# A minibinder interface on a molybdenum ABC transporter ATP-binding protein

This site asks a binder to cover exposed aromatic and aliphatic side chains while accommodating the charges and backbone polar groups of a neighboring loop. The target is the molybdenum ABC transporter ATP-binding protein from Pseudomonadota, possibly a single domain of it. Nothing here has been assayed: all structures and effects on binding are computed.

Target sequence: MIEVNAKLKRQDFELDVSLALDQHVTAIFGPSGSGKSTLLNVIAGISKPDRGRVVVNGETVFDHEKRINKPIHQRRIGLVFQDARLFPHLNVEHNLRYPLKFIPAHEQQFHLRDIVNLLEIEPLLKRTTHQLSGGEKQRVALGRTLLSSPRLLMLDEPLASLDESLKSQILPFLKKVADEINIPMIYISHSKDEIMQITNNVVYINAGKIVD

Starting binder: SEEFDLKDFGLSGEEEKKLFEMLDGLFIFFFFYPVSYSEQDRLYIKLAKLYLRLDEKQKEEIKKLLKEVFERFKKGEIDNEEALELFEKIANQ

Here is the predicted structure of the unmutated complex.
Amino acid sequence: MIEVNAKLKRQDFELDVSLALDQHVTAIFGPSGSGKSTLLNVIAGISKPDRGRVVVNGETVFDHEKRINKPIHQRRIGLVFQDARLFPHLNVEHNLRYPLKFIPAHEQQFHLRDIVNLLEIEPLLKRTTHQLSGGEKQRVALGRTLLSSPRLLMLDEPLASLDESLKSQILPFLKKVADEINIPMIYISHSKDEIMQITNNVVYINAGKIVD
Amino acid sequence: SEEFDLKDFGLSGEEEKKLFEMLDGLFIFFFFYPVSYSEQDRLYIKLAKLYLRLDEKQKEEIKKLLKEVFERFKKGEIDNEEALELFEKIANQ
Repeated sequence: MIEVNAKLKRQDFELDVSLALDQHVTAIFGPSGSGKSTLLNVIAGISKPDRGRVVVNGETVFDHEKRINKPIHQRRIGLVFQDARLFPHLNVEHNLRYPLKFIPAHEQQFHLRDIVNLLEIEPLLKRTTHQLSGGEKQRVALGRTLLSSPRLLMLDEPLASLDESLKSQILPFLKKVADEINIPMIYISHSKDEIMQITNNVVYINAGKIVD
Repeated sequence: SEEFDLKDFGLSGEEEKKLFEMLDGLFIFFFFYPVSYSEQDRLYIKLAKLYLRLDEKQKEEIKKLLKEVFERFKKGEIDNEEALELFEKIANQ
């Protein structure tokens, strides 16, 4: 359950949202400049709202009146952006394992083998990052993010930088995560075709407000 | 290439490992606070160039400074923009 009540004013833009997300997968859809990324930044703790309250799975991560503002690294939110950055000096396996060293063993939600199997990464494990296609890089980045043991997964335009051939490579794995991983997902896109392949639960945003 | 590439600096496998050990605090920071890859690469390139000029004692001091910035950020003593500014100051030495 994700609750977001947030008001944020910046220069030429105002976010003023009130929403409750109670489904496993939610897509956020809207035009460029609608506030999709601002909403993500508020939930993640990248941007501090002027007023409101943000609750992630029963935990209050922001509350203006109670003076609660948890920093991004304490919110346990996994972020996947359109540009997959892998550590260039590490092979695929070492990239995937990277978050495990910051998480006590009893708090780790996934074993490496489970993510490797889910995302079909086994043939990639010994490769360097330079040997990967863009779709393969996104698949590894998604796996590394899951291995950080997040309480919420947010994907911000994860296919936007890929051509259609590469999109077809990663989209089935995004669907697998949506269907099989027991972590709430927020999928941000301005492509209805992508969204419809992931979920039919769509929230519309325009001009900083939720639209019916 | 816009990507950070250690081969551009002529580093061996052992020196590459030492460079990334020095940069540990910055890698951890960007893992938790992602920014554009061009912004990340700019800092990595500057610190790699600095690494080539430093002796072993100086490399250890830079490693400590980078970790200190991350720890202050983690504790909430500085925000992400303040942390980036401090990383930049260290990189410009």

Each mutant is made from and compared with the parent, the best design up to that point.

## The binder's central loop and nearby helices

P34F replaces a loop proline that rests on target F81. With it introduced, predicted affinity falls. The mutant cannot be placed reliably on the target, so any reason is an inference: the loop may need proline's compact shape or restricted backbone.

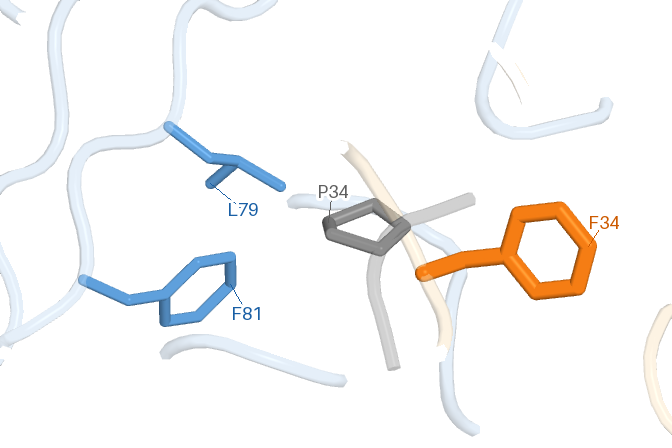
P34F is laid onto the parent's pose near target L79 and F81, with the old side chain gray, the new one orange and target residues blue. Throughout, dashed lines are the polar contacts of just the one model drawn; the text goes by what most predictions agree on, which may be fewer bonds.

F73N alters a helix 3 residue that grazes target I72 and H73. The mutant is expected to bind on par with the parent, which is retained. The pose shifts, N73 brushes target P71, and binder P34 reaches target I46. The ring appears dispensable.

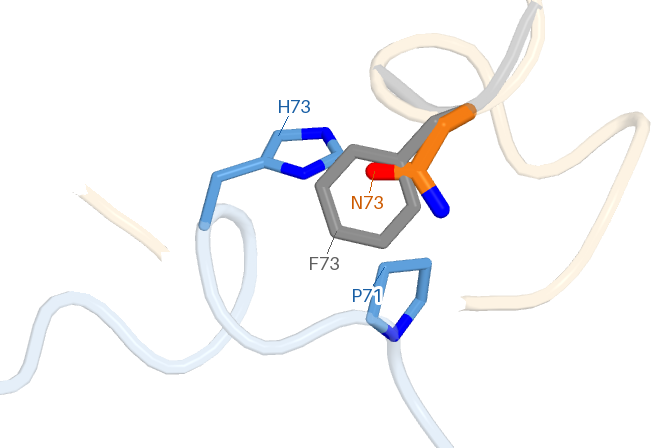
F73N is shown near target P71 and H73, with the parent laid onto the new pose.

The next mutant pairs P34F, over target F81, with Q40S, in helix 2 at the fringe of target R85. The result is a predicted affinity loss. Again no dependable pose emerges. P34F alone could account for this, leaving the effect of Q40S unknown.

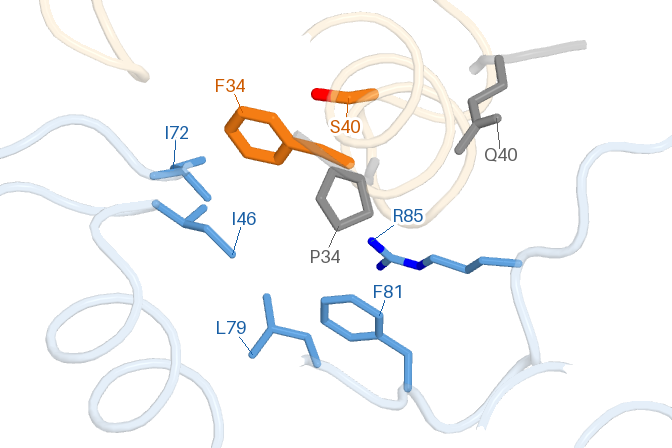
P34F and Q40S are shown with target I46, I72, L79, F81 and R85.

## The target loop around R85

Y37Q replaces a helix 2 tyrosine that lies against target D83, A84 and R85 and hydrogen-bonds to the A84 backbone. With this substitution, predicted affinity rises sharply, and the mutant becomes the parent. Q37 still contacts target D83 and R85, makes a backbone hydrogen bond with D83, and bonds to the backbones of R85 and L86. An amide can both donate and accept hydrogen bonds, which probably suits this exposed main chain. Binder F4 and Y44 also gain contact with target P88, while binder F31 trades target R144 for F102.

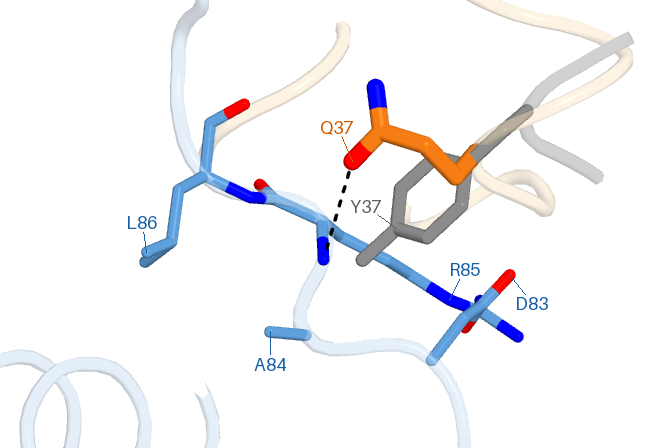
Y37Q is shown with target D83, A84, R85 and L86.

Q40F puts a ring where glutamine only skims target R85. The mutant is predicted to bind far less well than the parent. F40 settles on target F87 and P88, but binder F27 and F31 both lose F87. The new ring may be displacing helix 1 from a more valuable contact.

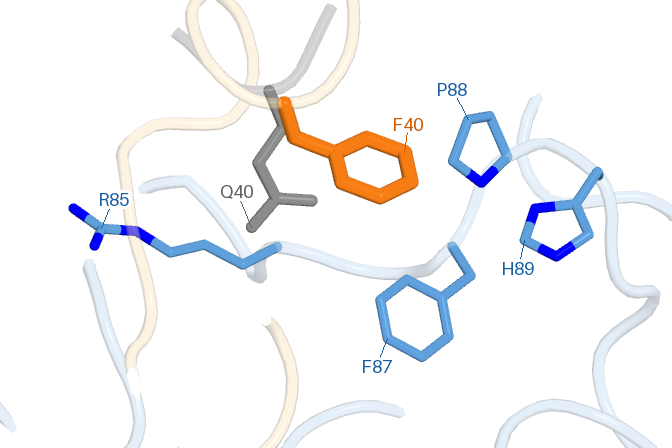
Q40F is shown with target R85, F87, P88 and H89.

## The aromatic patch and its surroundings

F31S and F73L together change a helix 1 ring nestled among target F87, Y98, P99 and F102, and a helix 3 ring now against target H73. The pair gives a large predicted affinity loss, with no reliable pose. F31S is the likelier cause, since position 73 tolerates asparagine in the starting design, but neither substitution is tested alone.

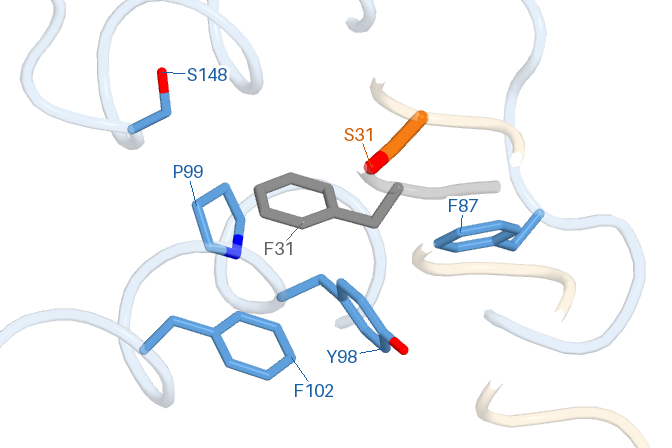
F31S is laid onto the parent's pose beside target F87, Y98, P99, F102 and S148.

P34K removes the proline, which in this parent touches target I46, I72, L79 and F81 and makes a backbone hydrogen bond to target R85. With lysine introduced, computed affinity falls steeply. Of those partners, K34 keeps only F81. Like phenylalanine, lysine is larger and frees the backbone, and its charge probably fits this nonpolar surface poorly.

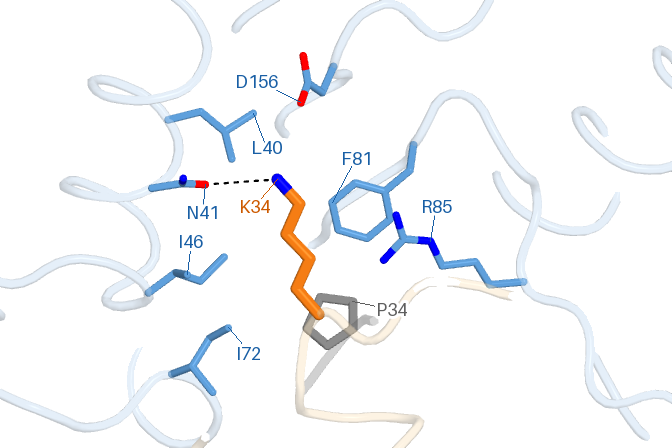
P34K is shown among target residues including I46, I72, F81 and R85.

F31V shrinks the side chain lying on target F87, Y98, P99 and F102. This is expected to make the binder inferior to the parent. V31 keeps all but P99, and backbone hydrogen bonds from binder I28 to target Y98 and binder P34 to target R85 disappear. Hydrophobicity alone seems insufficient; the ring's reach may help seat the helix.

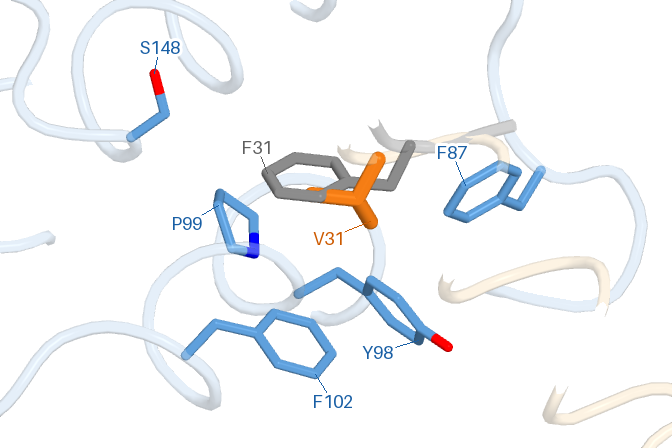
F31V is shown with target F87, Y98, P99, F102 and S148.

Q37L removes the amide bonded to the backbones of target R85 and L86. The predicted affinity loss is large. L37 still leans on target D83 and R85 but forms no hydrogen bonds, and binder F31 loses target Y98 and F102. Leucine is close to glutamine in size, which points to polar bonding as the requirement here.

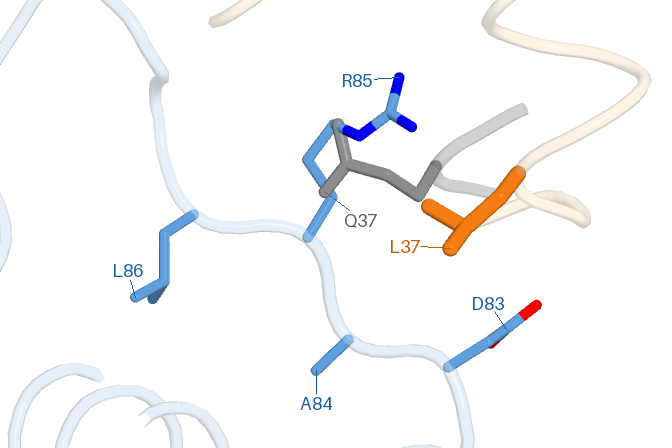
Q37L is shown with target D83, A84, R85 and L86.

## Around target P88 and H89, and along the rim

F4D changes an N-terminal loop residue resting on target P88, and the accompanying N80Y changes a helix 4 residue just within reach of target I46. With both introduced, modelled affinity drops sharply. Neither new residue holds a lasting contact, and binder Y44 also loses target P88. Uncovering that proline is a plausible cause, though N80Y may contribute.

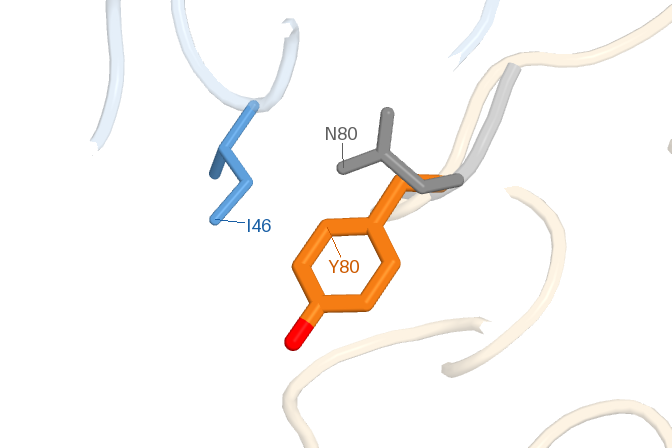
N80Y is shown with target I46.

F20I and F27T replace two helix 1 rings, both against target H89 and the latter also against target F87. The mutant is predicted to bind better than the parent, and both substitutions are carried forward. I20 retains H89, while T27 retains both partners, adds target Y98 and hydrogen-bonds to H89. Binder F4 and L6 also reach target H89, and binder D5 meets target H130. Smaller side chains may let the N-terminal loop close in as the hydroxyl satisfies the histidine, but the credit cannot be divided.

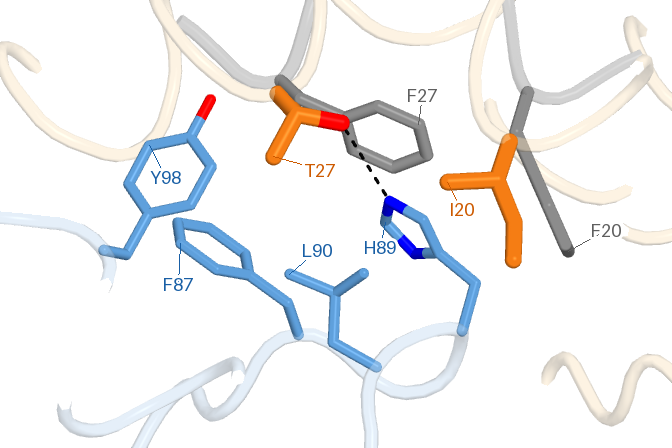
F20I and F27T are shown with target F87, H89, L90 and Y98.

D5N neutralizes the aspartate beside target H130. Predicted affinity is about the same, and the parent stays. N5 keeps the contact, suggesting that it does not depend on charge.

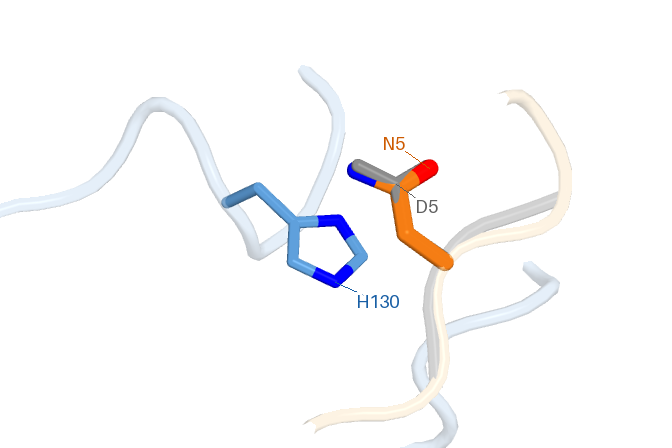
D5N is shown with target H130.

S36P stiffens a loop position in glancing contact with target D83 and R85. With proline introduced, computed affinity holds steady, so serine remains. P36 sits more fully against R85, to no evident benefit.

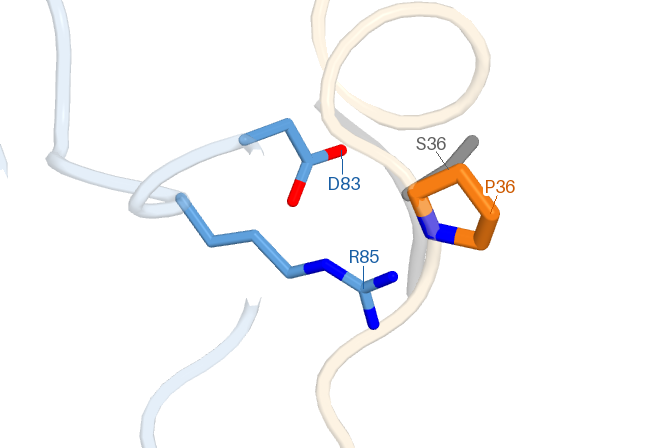
S36P is shown with target D83 and R85.

L23V shortens a helix 1 side chain that touches target H89. The mutant is expected to bind about as well as the parent and is not kept. V23 nearly loses H89, but binder I20 reaches target L90, binder F31 reaches target S148, and binder D24 hydrogen-bonds to target Y98. These changes may offset one another.

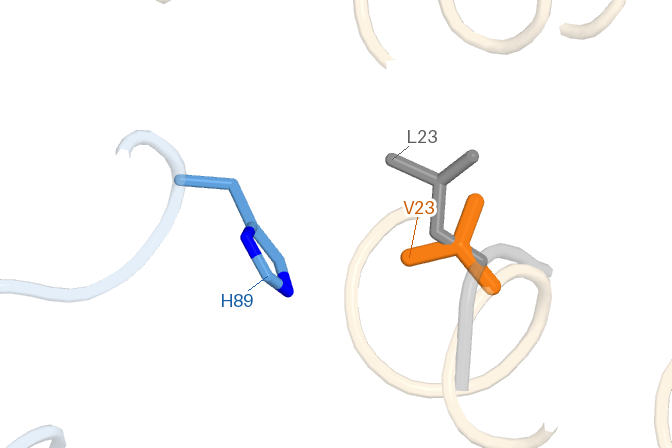
L23V is shown with target H89.

## The surface around target F102

F30L and F32R alter two helix 1 rings, the first grazing target F87 and the second lying against target H73 and F102. Together they bring a predicted affinity loss. L30 remains marginal and R32 keeps only H73, although binder Q40 gains contacts with target L86 and F87. Lost aromatic packing on F102 may be responsible, but F32R is not tested separately.

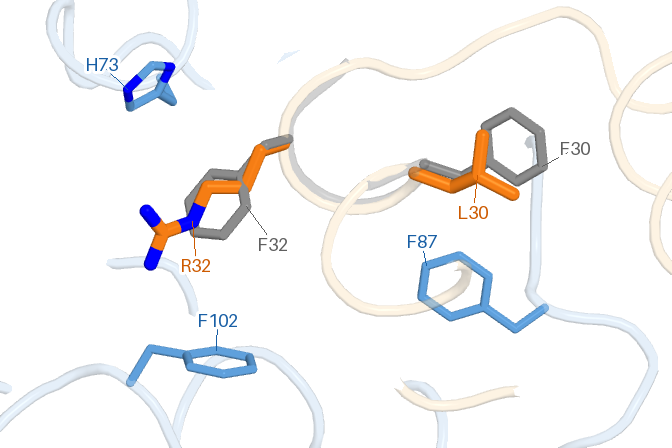
F30L and F32R are shown with target H73, F87 and F102.

I28A trims a helix 1 residue that touches target F102 and makes a backbone hydrogen bond to target Y98. With alanine introduced, predicted affinity rises, and the substitution is kept. A28 preserves both interactions, binder D24 gains hydrogen bonds to target Y98, and binder F70 reaches target F102, though binder V35 loses a backbone bond to target R85. A small, helix-favoring residue probably lets its neighbors approach more closely.

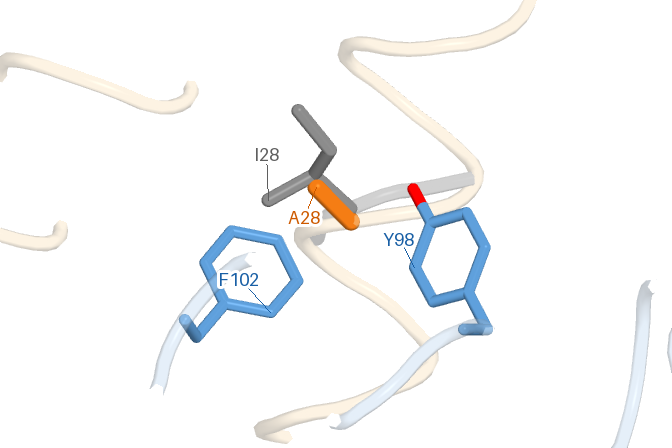
I28A is shown with target Y98 and F102.

## The whole interface

The best design carries F20I, F27T, I28A and Y37Q. It is predicted to bind far better than the starting binder, and its interface is modelled with confidence.

Final binder: SEEFDLKDFGLSGEEEKKLIEMLDGLTAFFFFYPVSQSEQDRLYIKLAKLYLRLDEKQKEEIKKLLKEVFERFKKGEIDNEEALELFEKIANQ

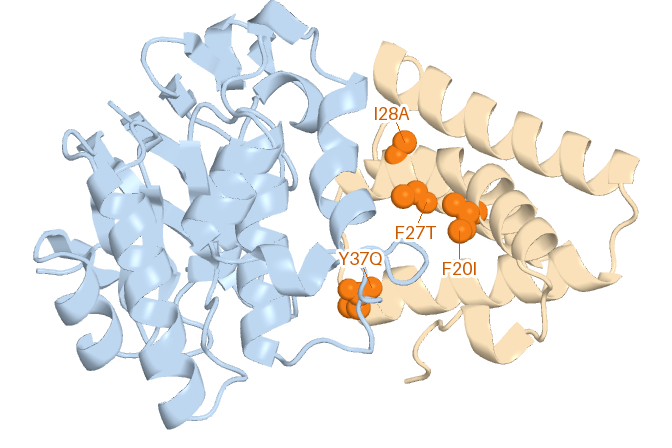
The final complex is shown with the target pale blue, the binder pale orange and side chains that differ from the start as orange spheres.

The predictions favor three binder anchors: glutamine at 37 to hydrogen-bond with the backbone of target R85 and L86, proline at 34 against target F81, and phenylalanine at 31 among target F87, Y98, P99 and F102. Paired substitutions suggest, less firmly, keeping binder F4 on target P88 and binder F32 on target H73 and F102.

Elsewhere on helix 1, the predictions prefer smaller side chains: alanine at 28, and isoleucine at 20 together with a hydrogen-bonding threonine at 27. Binder positions 5, 23, 36 and 73 each tolerate the single substitution tried. The choices to avoid are a nonpolar or aromatic residue at 37, a bulky or charged one at 34, a small one at 31, and a ring at 40 that competes for target F87.